Designing an antibody against the UPF0250 protein FXF61_03770

One arginine stands out at this site. It sits on a strand of the target, and the starting antibody gathers a serine, a methionine and a glutamate around it. Our target is the UPF0250 protein FXF61_03770 from Gammaproteobacteria, possibly just one domain of it, and our binder is an antibody Fv.

Here is the target: MTEETVQQPPKIEFPCADYPIKIIGDNCDNFIEVILEVIQRHAPDLDPESVRRRDSSKGRYLSVQICIDAQSVEQLENINRDLRETGIVRMVL

And here is the starting design: VH: QVQLVQSGAEVKKPGSSVKVSCKASGYDIKLELNHWVRQAPGQGLEWIGWISPLYDTTEYNEKFKGKATITADESTNTAYMELSSLRSEDTAVYYCARGWLQIALSYWGQGTLVTVSS VL: DIQMTQSPSTLSASVGDRVTITCRSSQSLSSGGMEADLEWYQQKPGKAPKLLIYKASNLESGVPARFSGSGSGTEFTLTISSLQPDDFATYYCFQSEDLTYTFGQGTKVEVK

Structure prediction before any mutation:
Amino acid sequence: MTEETVQQPPKIEFPCADYPIKIIGDNCDNFIEVILEVIQRHAPDLDPESVRRRDSSKGRYLSVQICIDAQSVEQLENINRDLRETGIVRMVL
Amino acid sequence: QVQLVQSGAEVKKPGSSVKVSCKASGYDIKLELNHWVRQAPGQGLEWIGWISPLYDTTEYNEKFKGKATITADESTNTAYMELSSLRSEDTAVYYCARGWLQIALSYWGQGTLVTVSS
Amino acid sequence: DIQMTQSPSTLSASVGDRVTITCRSSQSLSSGGMEADLEWYQQKPGKAPKLLIYKASNLESGVPARFSGSGSGTEFTLTISSLQPDDFATYYCFQSEDLTYTFGQGTKVEVK
């Protein structure tokens, strides 16, 4: 018989270098341009060459991976909100 | 501390339904995907589906469409899975799980045994 | 959906053995230069699964260093460099690349 380990609360200290964000949404012509505009509004030092992309099965969705130097929870919340408001983002992870 | 606590074991008759709950503490249910996973006796793990309350979306393993319905109540930080039209082959342990920082199943509930018998 | 195939289904081993478990996906999990969203889980009877490896090769905090993950594209490997008594368990790979997710069928590591 083994005792279950208590899970620790998630904690992120800011500033947090190389904070990963994955954005999944509609595979439309301007998806990456729209996403980058939103991210750069809040994280202007984003390196565009660090952006990675992958089409989903059958090409319905586009998945984009970026990393930013995250400064605060508020910054991440604002990015998430603005990505949602684009209307083309299905999920941010 | 992050903790997922599921409702207790259920014994059900064929043809009925069951609703399993998964209450989270230690973080907001809206922030990550909330998953359900099944394990029939002596069998492997099967992913059932997820809900994102933030995006008001769900996705399901095709096998469980029409069988499972996943919902969430943000005010109580609780996710739910309802299984309909229960059959004996629905007997299994059902787990909830939550992601963190692009890891899909970082935190797990203790499991809920659902037994379907005449 | 992306199908995940694990091998072997059952593996008999002794304490001290090097154990290798393979997981193959029906399509690439690392295209576009992205790390594969491939995880490994350990499960003991009567317990919830426990995360070991994320993004194919990253060791979760608190997991012993004898565990390692490798692979890219469609082929991934979990290795236990020197099997310990605590490692007799069932291991699952799991893909979370798209919006629909899939477990491999599992590999039971048993006492020889």
């Amino acid at each position: 018989m083994t005792e279950e380990t208590v899970q620790q609360p998630p904690k992120i200290e800011f500033p947090c270098a190389d904070y990963p964000i994955k954005i999944i949404g509609d595979n439309c012509d301007n998806f990456i341009e729209v996403i980058l505009e939103v991210i750069q509004r809040h994280a202007p030092d984003l390196d565009p060459e660090s952006v990675r992309r992958r089409d989903s099965s059958k090409g319905r969705y586009l998945s984009v991976q970026i990393c930013i130097d995250a400064q605060s929870v508020e910054q991440l919340e604002n990015i998430n909100r603005d990505l949602r408001e684009t209307g083309i983002v299905r999920m941010v992870l | 501390q992050v903790q997922l606590v599921q409702s207790g074991a259920e014994v059900k008759k064929p043809g009925s339904s069951v609703k399993v709950s998964c209450k989270a503490s230690g973080y907001d249910i809206k922030l990550e995907l909330n998953h359900w996973v099944r394990q029939a006796p002596g069998q492997g793990l099967e992913w059932i589906g997820w809900i994102s309350p933030l995006y008001d979306t769900t996705e399901y393993n095709e096998k469980f469409k029409g069988k499972a319905t996943i919902t969430a109540d943000e005010s109580t930080n609780t996710a739910y899975m309802e299984l309909s039209s229960l059959r004996s082959e629905d007997t299994a342990v059902y787990y909830c799980a939550r992601g963190w920082l692009q890891i899909a199943l970082s935190y797990w509930g203790q499991g809920t045994l659902v037994t379907v018998s005449s | 959906d992306i199908q995940m195939t694990q091998s072997p289904s059952t593996l008999s081993a002794s304490v001290g053995d090097r154990v290798t478990i393979t997981c193959r996906s029906s399509q690439s999990l690392s295209s576009g230069g992205m790390e594969a969203d491939l995880e490994w889980y350990q499960q003991k009877p009567g317990k919830a699964p426990k995360l070991l490896i994320y993004k194919a090769s990253n060791l979760e905090s608190g997991v012993p260093a004898r565990f390692s993950g490798s692979g890219s594209g469609t082929e991934f490997t979990l290795t236990i460099s020197s099997l310990q008594p605590d490692d007799f368990a069932t291991y699952y790979c799991f893909q979370s690349e798209d919006l629909t997710y899939t477990f491999g069928q599992g590999t039971k590591v048993e006492v020889k």

All the structures and outcomes come from computation, and none from experiment. Antibody residues carry HC or LC, for heavy or light chain, and are numbered sequentially along each chain. Unlabelled residues are the target's, like our arginine, Arg54. Each step changes the best design so far, which we call the template.

Step 1. We begin with HC Gln102Asp and LC Tyr101Ser, and predicted binding heads sharply downward. In the template, HC Gln102 in CDR-H3 lies against Pro20 and Leu93 and hydrogen-bonds to Gln65 and the Leu93 backbone, while LC Tyr101 only grazes Leu93. Aspartate is shorter and cannot donate those bonds, which may matter, but the variant's placement is too uncertain to show new contacts.

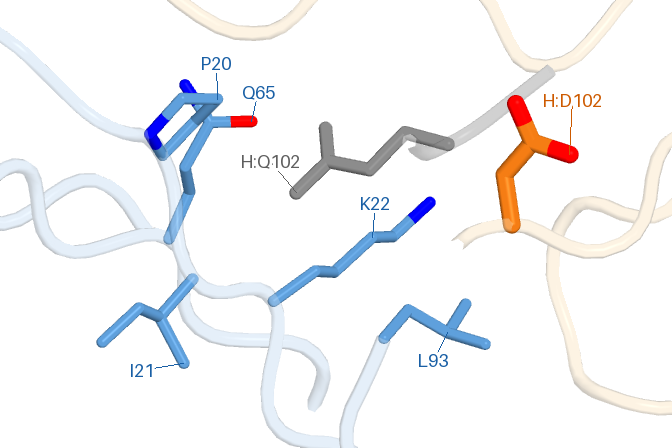
HC Gln102Asp near Pro20, Gln65 and Leu93, with the old side chain gray, the new one orange and target residues blue. Throughout, dashed lines are the polar contacts of just the one model drawn; only those that persist from model to model count as bonds in the text.

Step 2. When you put HC Trp50Gln and LC Met34Gln into the binder, predicted affinity falls. HC Gln50 still meets Met91, as the tryptophan did. In CDR-L1, LC Gln34 keeps Arg52 and Gln65 but loses the methionine's contact with Lys22 and Arg54. Long basic side chains have greasy stems, which methionine may cover better.

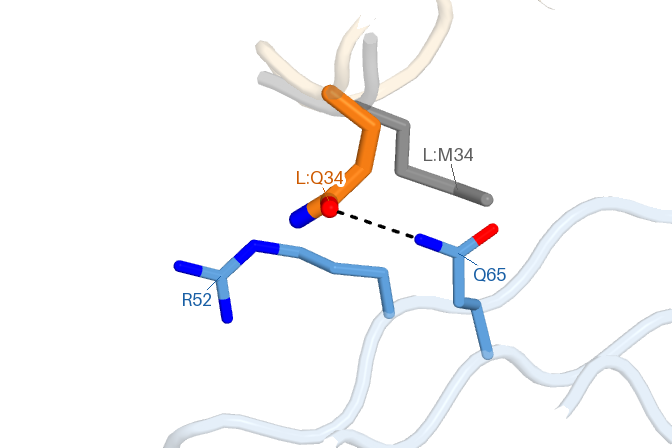
LC Met34Gln beside Arg52 and Gln65, with the old binder laid onto the new pose.

Step 3. In the modelled complex, the variant with HC Tyr55His, LC Ser96Asp and LC Asp98Glu binds far less favorably than the template. HC Tyr55 in CDR-H2 hydrogen-bonds to Asn80 and covers Arg84, Val89, Met91 and Val92. The smaller histidine loses that bond and settles against Val92 and Leu93 as the antibody shifts. LC Glu98 loosens the contact with Ser56, and LC position 96 only skims Lys22 either way.

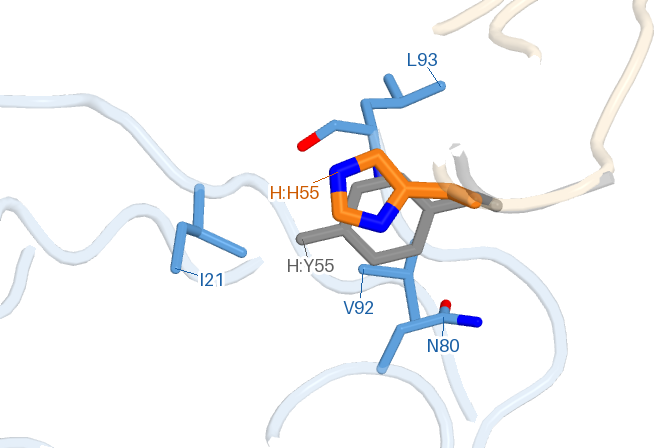
HC Tyr55His near Asn80, Val92 and Leu93, with the old binder overlaid on the new pose.

Step 4. In this binder, HC Tyr55Arg with HC Tyr107Arg leaves predicted binding about the same. The pose moves, and HC Arg55 hydrogen-bonds to Tyr19 and the backbone of Val92 and Leu93. HC Arg107 bonds to the backbone of Gln7, where the tyrosine simply rested. These gains may offset losses elsewhere, including the bond from HC Gln102 to Gln65. We keep the starting template.

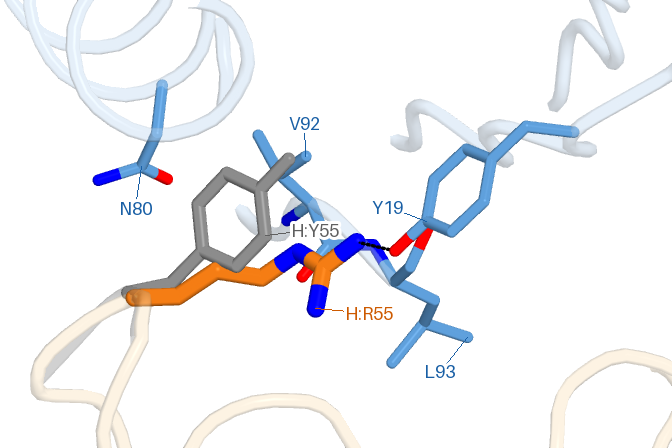
HC Tyr55Arg among Tyr19, Asn80, Val92 and Leu93, with the old binder overlaid on the new pose.

Step 5. Our calculations indicate that HC Thr57Ile, LC Asp98Glu and LC Leu99Pro together disfavor complex formation. HC Ile57 gains packing on Arg84, Met91 and Val92, and LC Glu98 pairs with Arg54. But LC Leu99 in CDR-L3 covers Ile24, Tyr61 and Met91, and proline reaches only Met91. Uncovering that hydrophobic patch plausibly outweighs the gains.

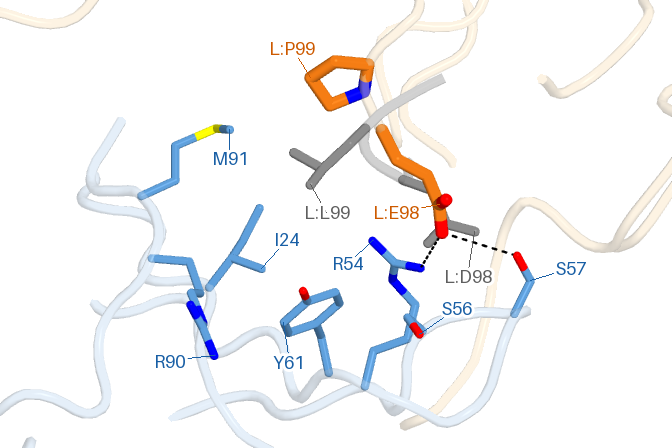
LC Asp98Glu and LC Leu99Pro with Ile24, Arg54, Tyr61 and Met91.

Step 6. With LC Gly33Tyr and LC Glu97Lys, predicted engagement with the target fades badly. LC Glu97 forms a salt bridge with Arg54, and lysine puts a positive charge there instead, so repulsion is a reasonable suspect. LC Tyr33 finds no lasting partner, and the antibody shifts, pulling HC Gln102 off Pro20 and Gln65.

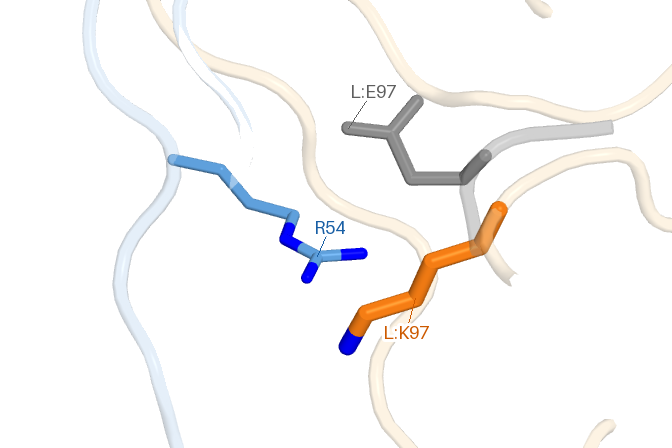
LC Glu97Lys next to Arg54.

Step 7. Now take LC Ser31Lys and LC Glu97Ser, where predicted binding heads upward. LC Ser97 gives up the salt bridge but keeps its backbone hydrogen bond to Arg54, and LC Lys31 touches Arg54 more lightly than the serine did. Across the interface, HC Thr57 and HC Thr58 gain contact with Arg90. The local contacts don't explain the improvement, but the salt bridge appears dispensable. Both changes enter the template.

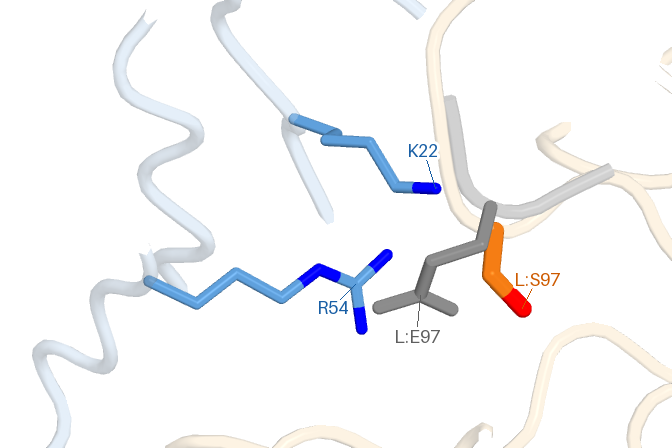
LC Glu97Ser with Lys22 and Arg54.

Step 8. Put in HC Leu101Arg and LC Asp98Asn, and computed affinity drops steeply. HC Arg101 trades the leucine's packing on Tyr19 for a bond to the Ala17 backbone. LC Asp98 rests on Ser56 and bonds to the Ser57 backbone, whereas asparagine merely brushes that loop. A carboxylate may suit this basic neighborhood, though the pose also shifts and either change could be responsible.

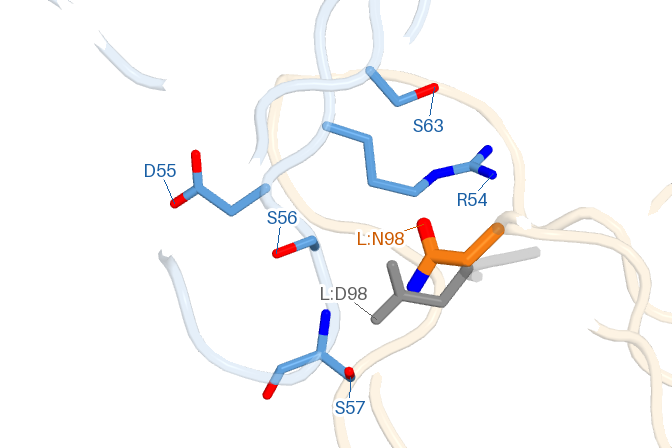
LC Asp98Asn beside Arg54, Asp55, Ser56 and Ser57.

Step 9. In the model, the variant with HC Trp100Phe, HC Gln102Gly and LC Gly33Asn binds less favorably than the template. HC Phe100 still lies on Pro10 and Ile12, and LC Asn33 adds packing on Arg52 and bonds to the Arg53 backbone. Glycine, however, forfeits HC Gln102's bonds to Gln65 and Leu93, a plausible cost, and CDR-H2 loses contacts with Arg90.

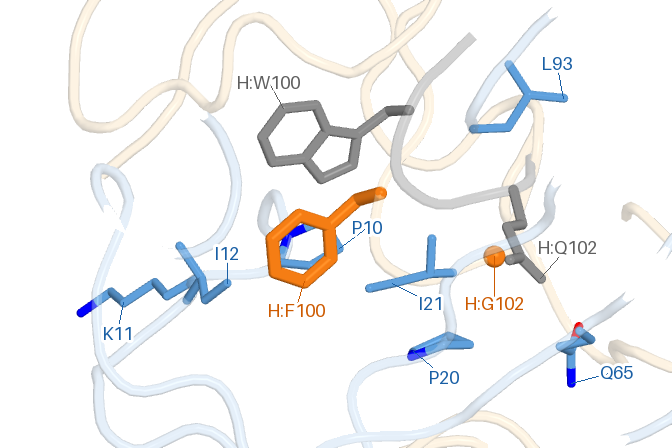
HC Trp100Phe and HC Gln102Gly with Pro10, Ile12, Pro20, Gln65 and Leu93.

Step 10. Here HC Tyr55Leu with HC Tyr107Phe reduces predicted binding. HC Phe107 keeps the tyrosine's contacts from Gln7 to Pro9. HC Leu55 cannot hydrogen-bond through its side chain, and it loses Asn80, Arg90 and Val92, while HC Gln102 lets go of Gln65 and Leu93. I would infer that HC position 55 benefits from both reach and a polar tip.

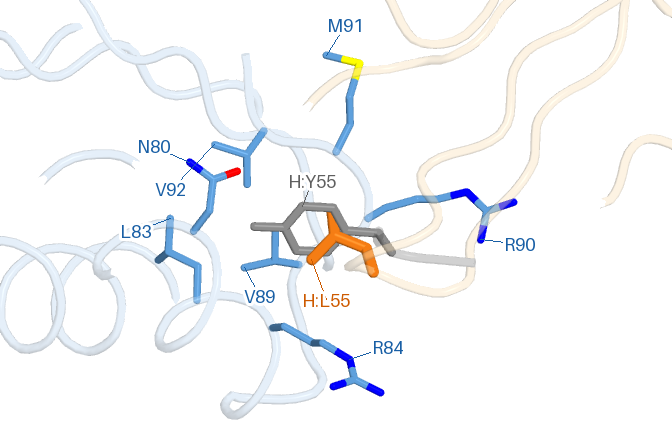
HC Tyr55Leu among Asn80, Arg84, Val89, Met91 and Val92.

Step 11. The calculations indicate that HC Thr57Trp, HC Glu59Asp and LC Met34Tyr strongly disfavor the complex. HC Trp57 loses the threonine's bond to the Arg90 backbone, and the shorter HC Asp59 loses the salt bridge to that arginine. LC Tyr34 does add bonds to the backbone of Ser63 and Gln65. Still, the pose shifts, perhaps to accommodate the bulky rings.

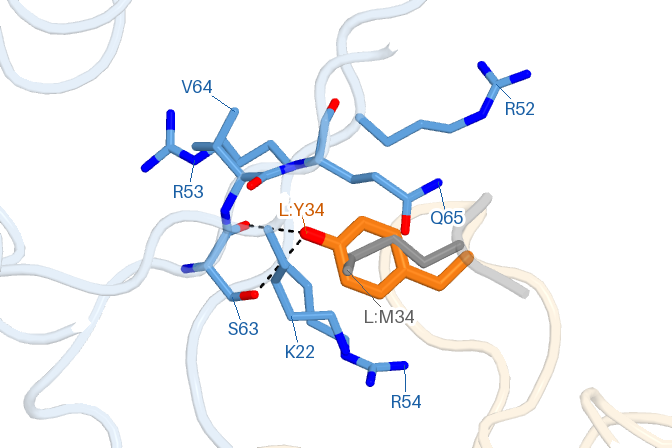
LC Met34Tyr against Arg52, Arg53, Arg54, Ser63 and Gln65.

Step 12. With HC Thr57Arg and LC Gly33Asn, modelled engagement likely weakens. LC Asn33 again bonds to the Arg53 backbone. HC Arg57 keeps the bond to the Arg90 backbone and leans on Met91, but brings positive charge to a region holding Arg84 and Arg90, which may be unwelcome. The antibody moves, and CDR-H2 loses bonds to Asn80 and Arg84.

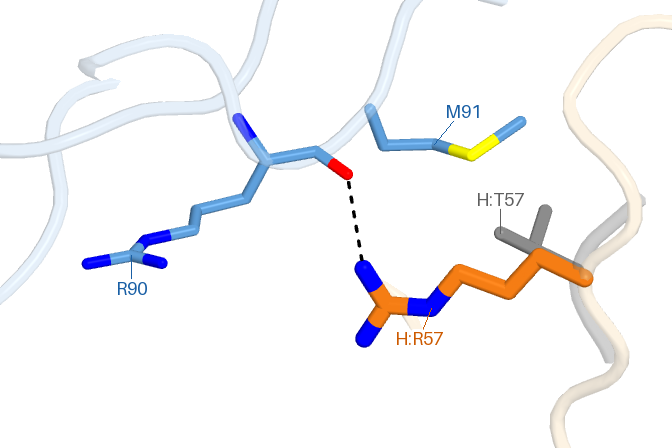
HC Thr57Arg by Arg90 and Met91, with the old binder laid onto the new pose.

Step 13. Next come HC Trp100Tyr, HC Gln102Gly and LC Ser97Gln, and predicted binding turns steeply downward. HC Tyr100 keeps only Pro10 of the tryptophan's partners, and HC Gly102 holds nothing steadily. LC Gln97 bonds to Lys22 and Arg54, apparently without compensating in the shifted pose. Every variant lacking HC Gln102 has fared worse, though always with other changes present.

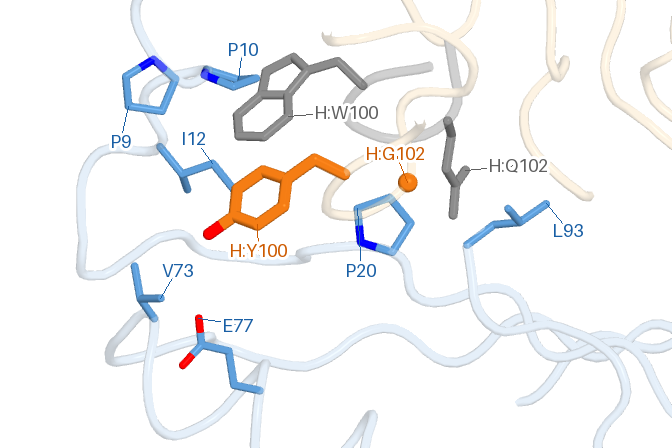
HC Gln102Gly and HC Trp100Tyr with Pro9, Pro10, Ile12, Pro20 and Leu93.

Step 14. When you introduce HC Thr57Gln, LC Gly33Asn and LC Leu99Ile, predicted affinity rises. HC Gln57 keeps the Arg90 backbone bond and adds one to Arg84, as a long, neutral amide can. LC Ile99 still covers Ile24 and Tyr61, exchanging Arg90 for Met91. LC Asn33 bonds to Arg53 as it did in steps 9 and 12, so that contact alone is no guarantee. The pose shifts, costing HC Leu54 its hold on Asn80 and Arg84 but pairing HC Lys30 with Glu77. All three changes join the template, with the credit shared.

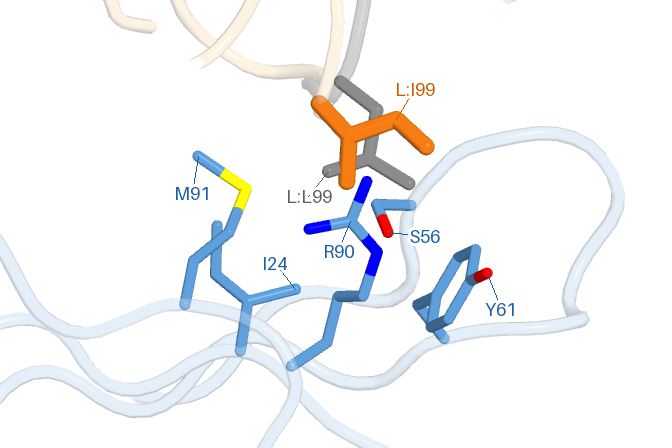
LC Leu99Ile among Ile24, Tyr61, Arg90 and Met91.

Step 15. In the computed complex, the variant with HC Trp100Phe, HC Ile103Gln and LC Ala56Val binds about as favorably as the template. Phenylalanine covers Pro10, Lys11 and Ile12 just as tryptophan does, and the other two positions stay off the target. HC Gln102 loses some contacts while HC Leu101 gains Ile12. The template stands.

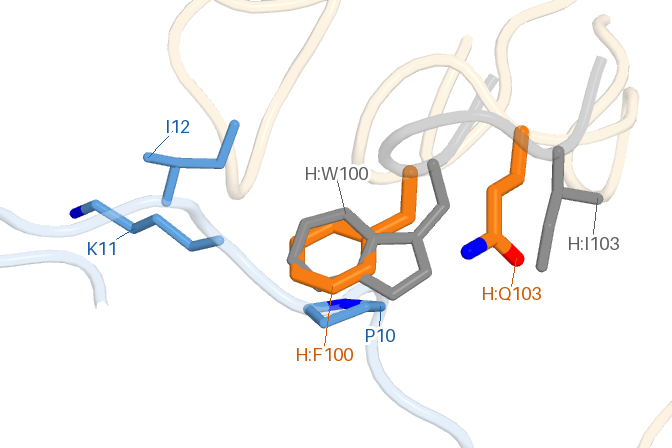
HC Trp100Phe and HC Ile103Gln with Pro10, Lys11 and Ile12.

Step 16. In this binder, HC Tyr27Asp, HC Tyr55Arg and LC Glu60Asp lower predicted binding. HC position 27 only grazes Lys11 before and after, and LC position 60 has no steady partner. HC Arg55 bonds to the Val92 backbone but lacks the tyrosine's backbone bond to Asn80, and HC Arg98 releases Pro10. Arginine was tolerated in step 4, so the new pose or its companions may be the difference.

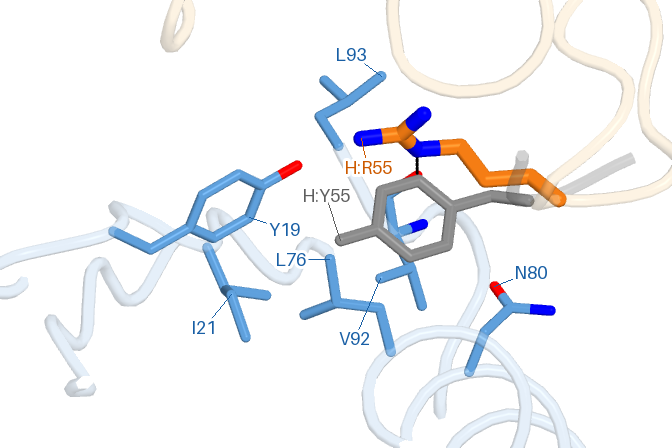
HC Tyr55Arg near Tyr19, Asn80, Val92 and Leu93.

Step 17. Our calculations find HC Trp100Phe, HC Ile103Gln and LC Ala36Val roughly neutral toward complex formation. HC Phe100 again preserves the packing from Pro10 to Ile12, and HC Gln103 stays clear of the target. LC Val36 gives up only a glancing touch on Arg54. The smaller ring seems sufficient here, but we carry nothing forward.

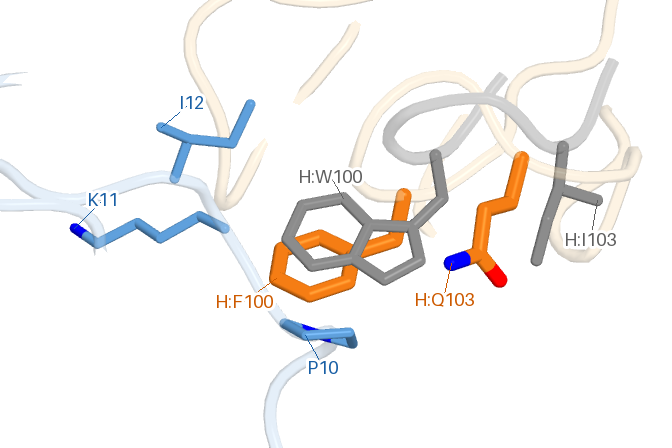
HC Trp100Phe and HC Ile103Gln beside Pro10, Lys11 and Ile12.

The best design overall is the template from step 14, carrying HC Thr57Gln and LC Ser31Lys, Gly33Asn, Glu97Ser and Leu99Ile. It is predicted to bind far better than the start, with a confidently modelled interface.

Here is its sequence: VH: QVQLVQSGAEVKKPGSSVKVSCKASGYDIKLELNHWVRQAPGQGLEWIGWISPLYDQTEYNEKFKGKATITADESTNTAYMELSSLRSEDTAVYYCARGWLQIALSYWGQGTLVTVSS VL: DIQMTQSPSTLSASVGDRVTITCRSSQSLSKGNMEADLEWYQQKPGKAPKLLIYKASNLESGVPARFSGSGSGTEFTLTISSLQPDDFATYYCFQSSDITYTFGQGTKVEVK

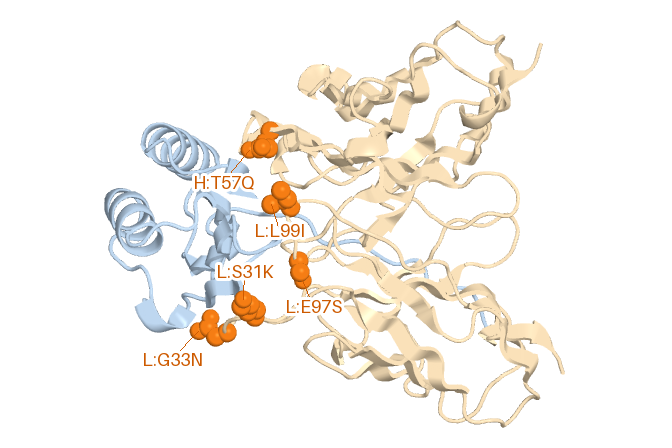
The whole final complex, with the target pale blue, the binder pale orange and side chains that differ from the start as orange spheres.

So what does this target want? Every step combines changes, so these preferences are inferences. Along the strand from Arg52 to Asp55, the predictions favor backbone hydrogen bonds, with asparagine at LC 33, methionine at LC 34 and a small serine at LC 97. LC Asp37 supplies negative charge for Lys22 and Arg54, and LC Asp98 holds Ser57. The patch of Ile24, Tyr61 and Met91 suits a branched hydrophobic residue at LC 99.

On the heavy chain, the predictions favor tyrosine at HC 55 beside Asn80, a neutral amide at HC 57 for Arg84 and Arg90, and a glutamate at HC 59 long enough to reach Arg90. They also favor tryptophan or phenylalanine at HC 100 over Pro10 to Ile12, and glutamine at HC 102 between Pro20 and Leu93. They lean against lysine at LC 97, proline at LC 99, bulky rings at HC 57 or LC 34, and shorter side chains at HC 55, HC 59 or HC 102.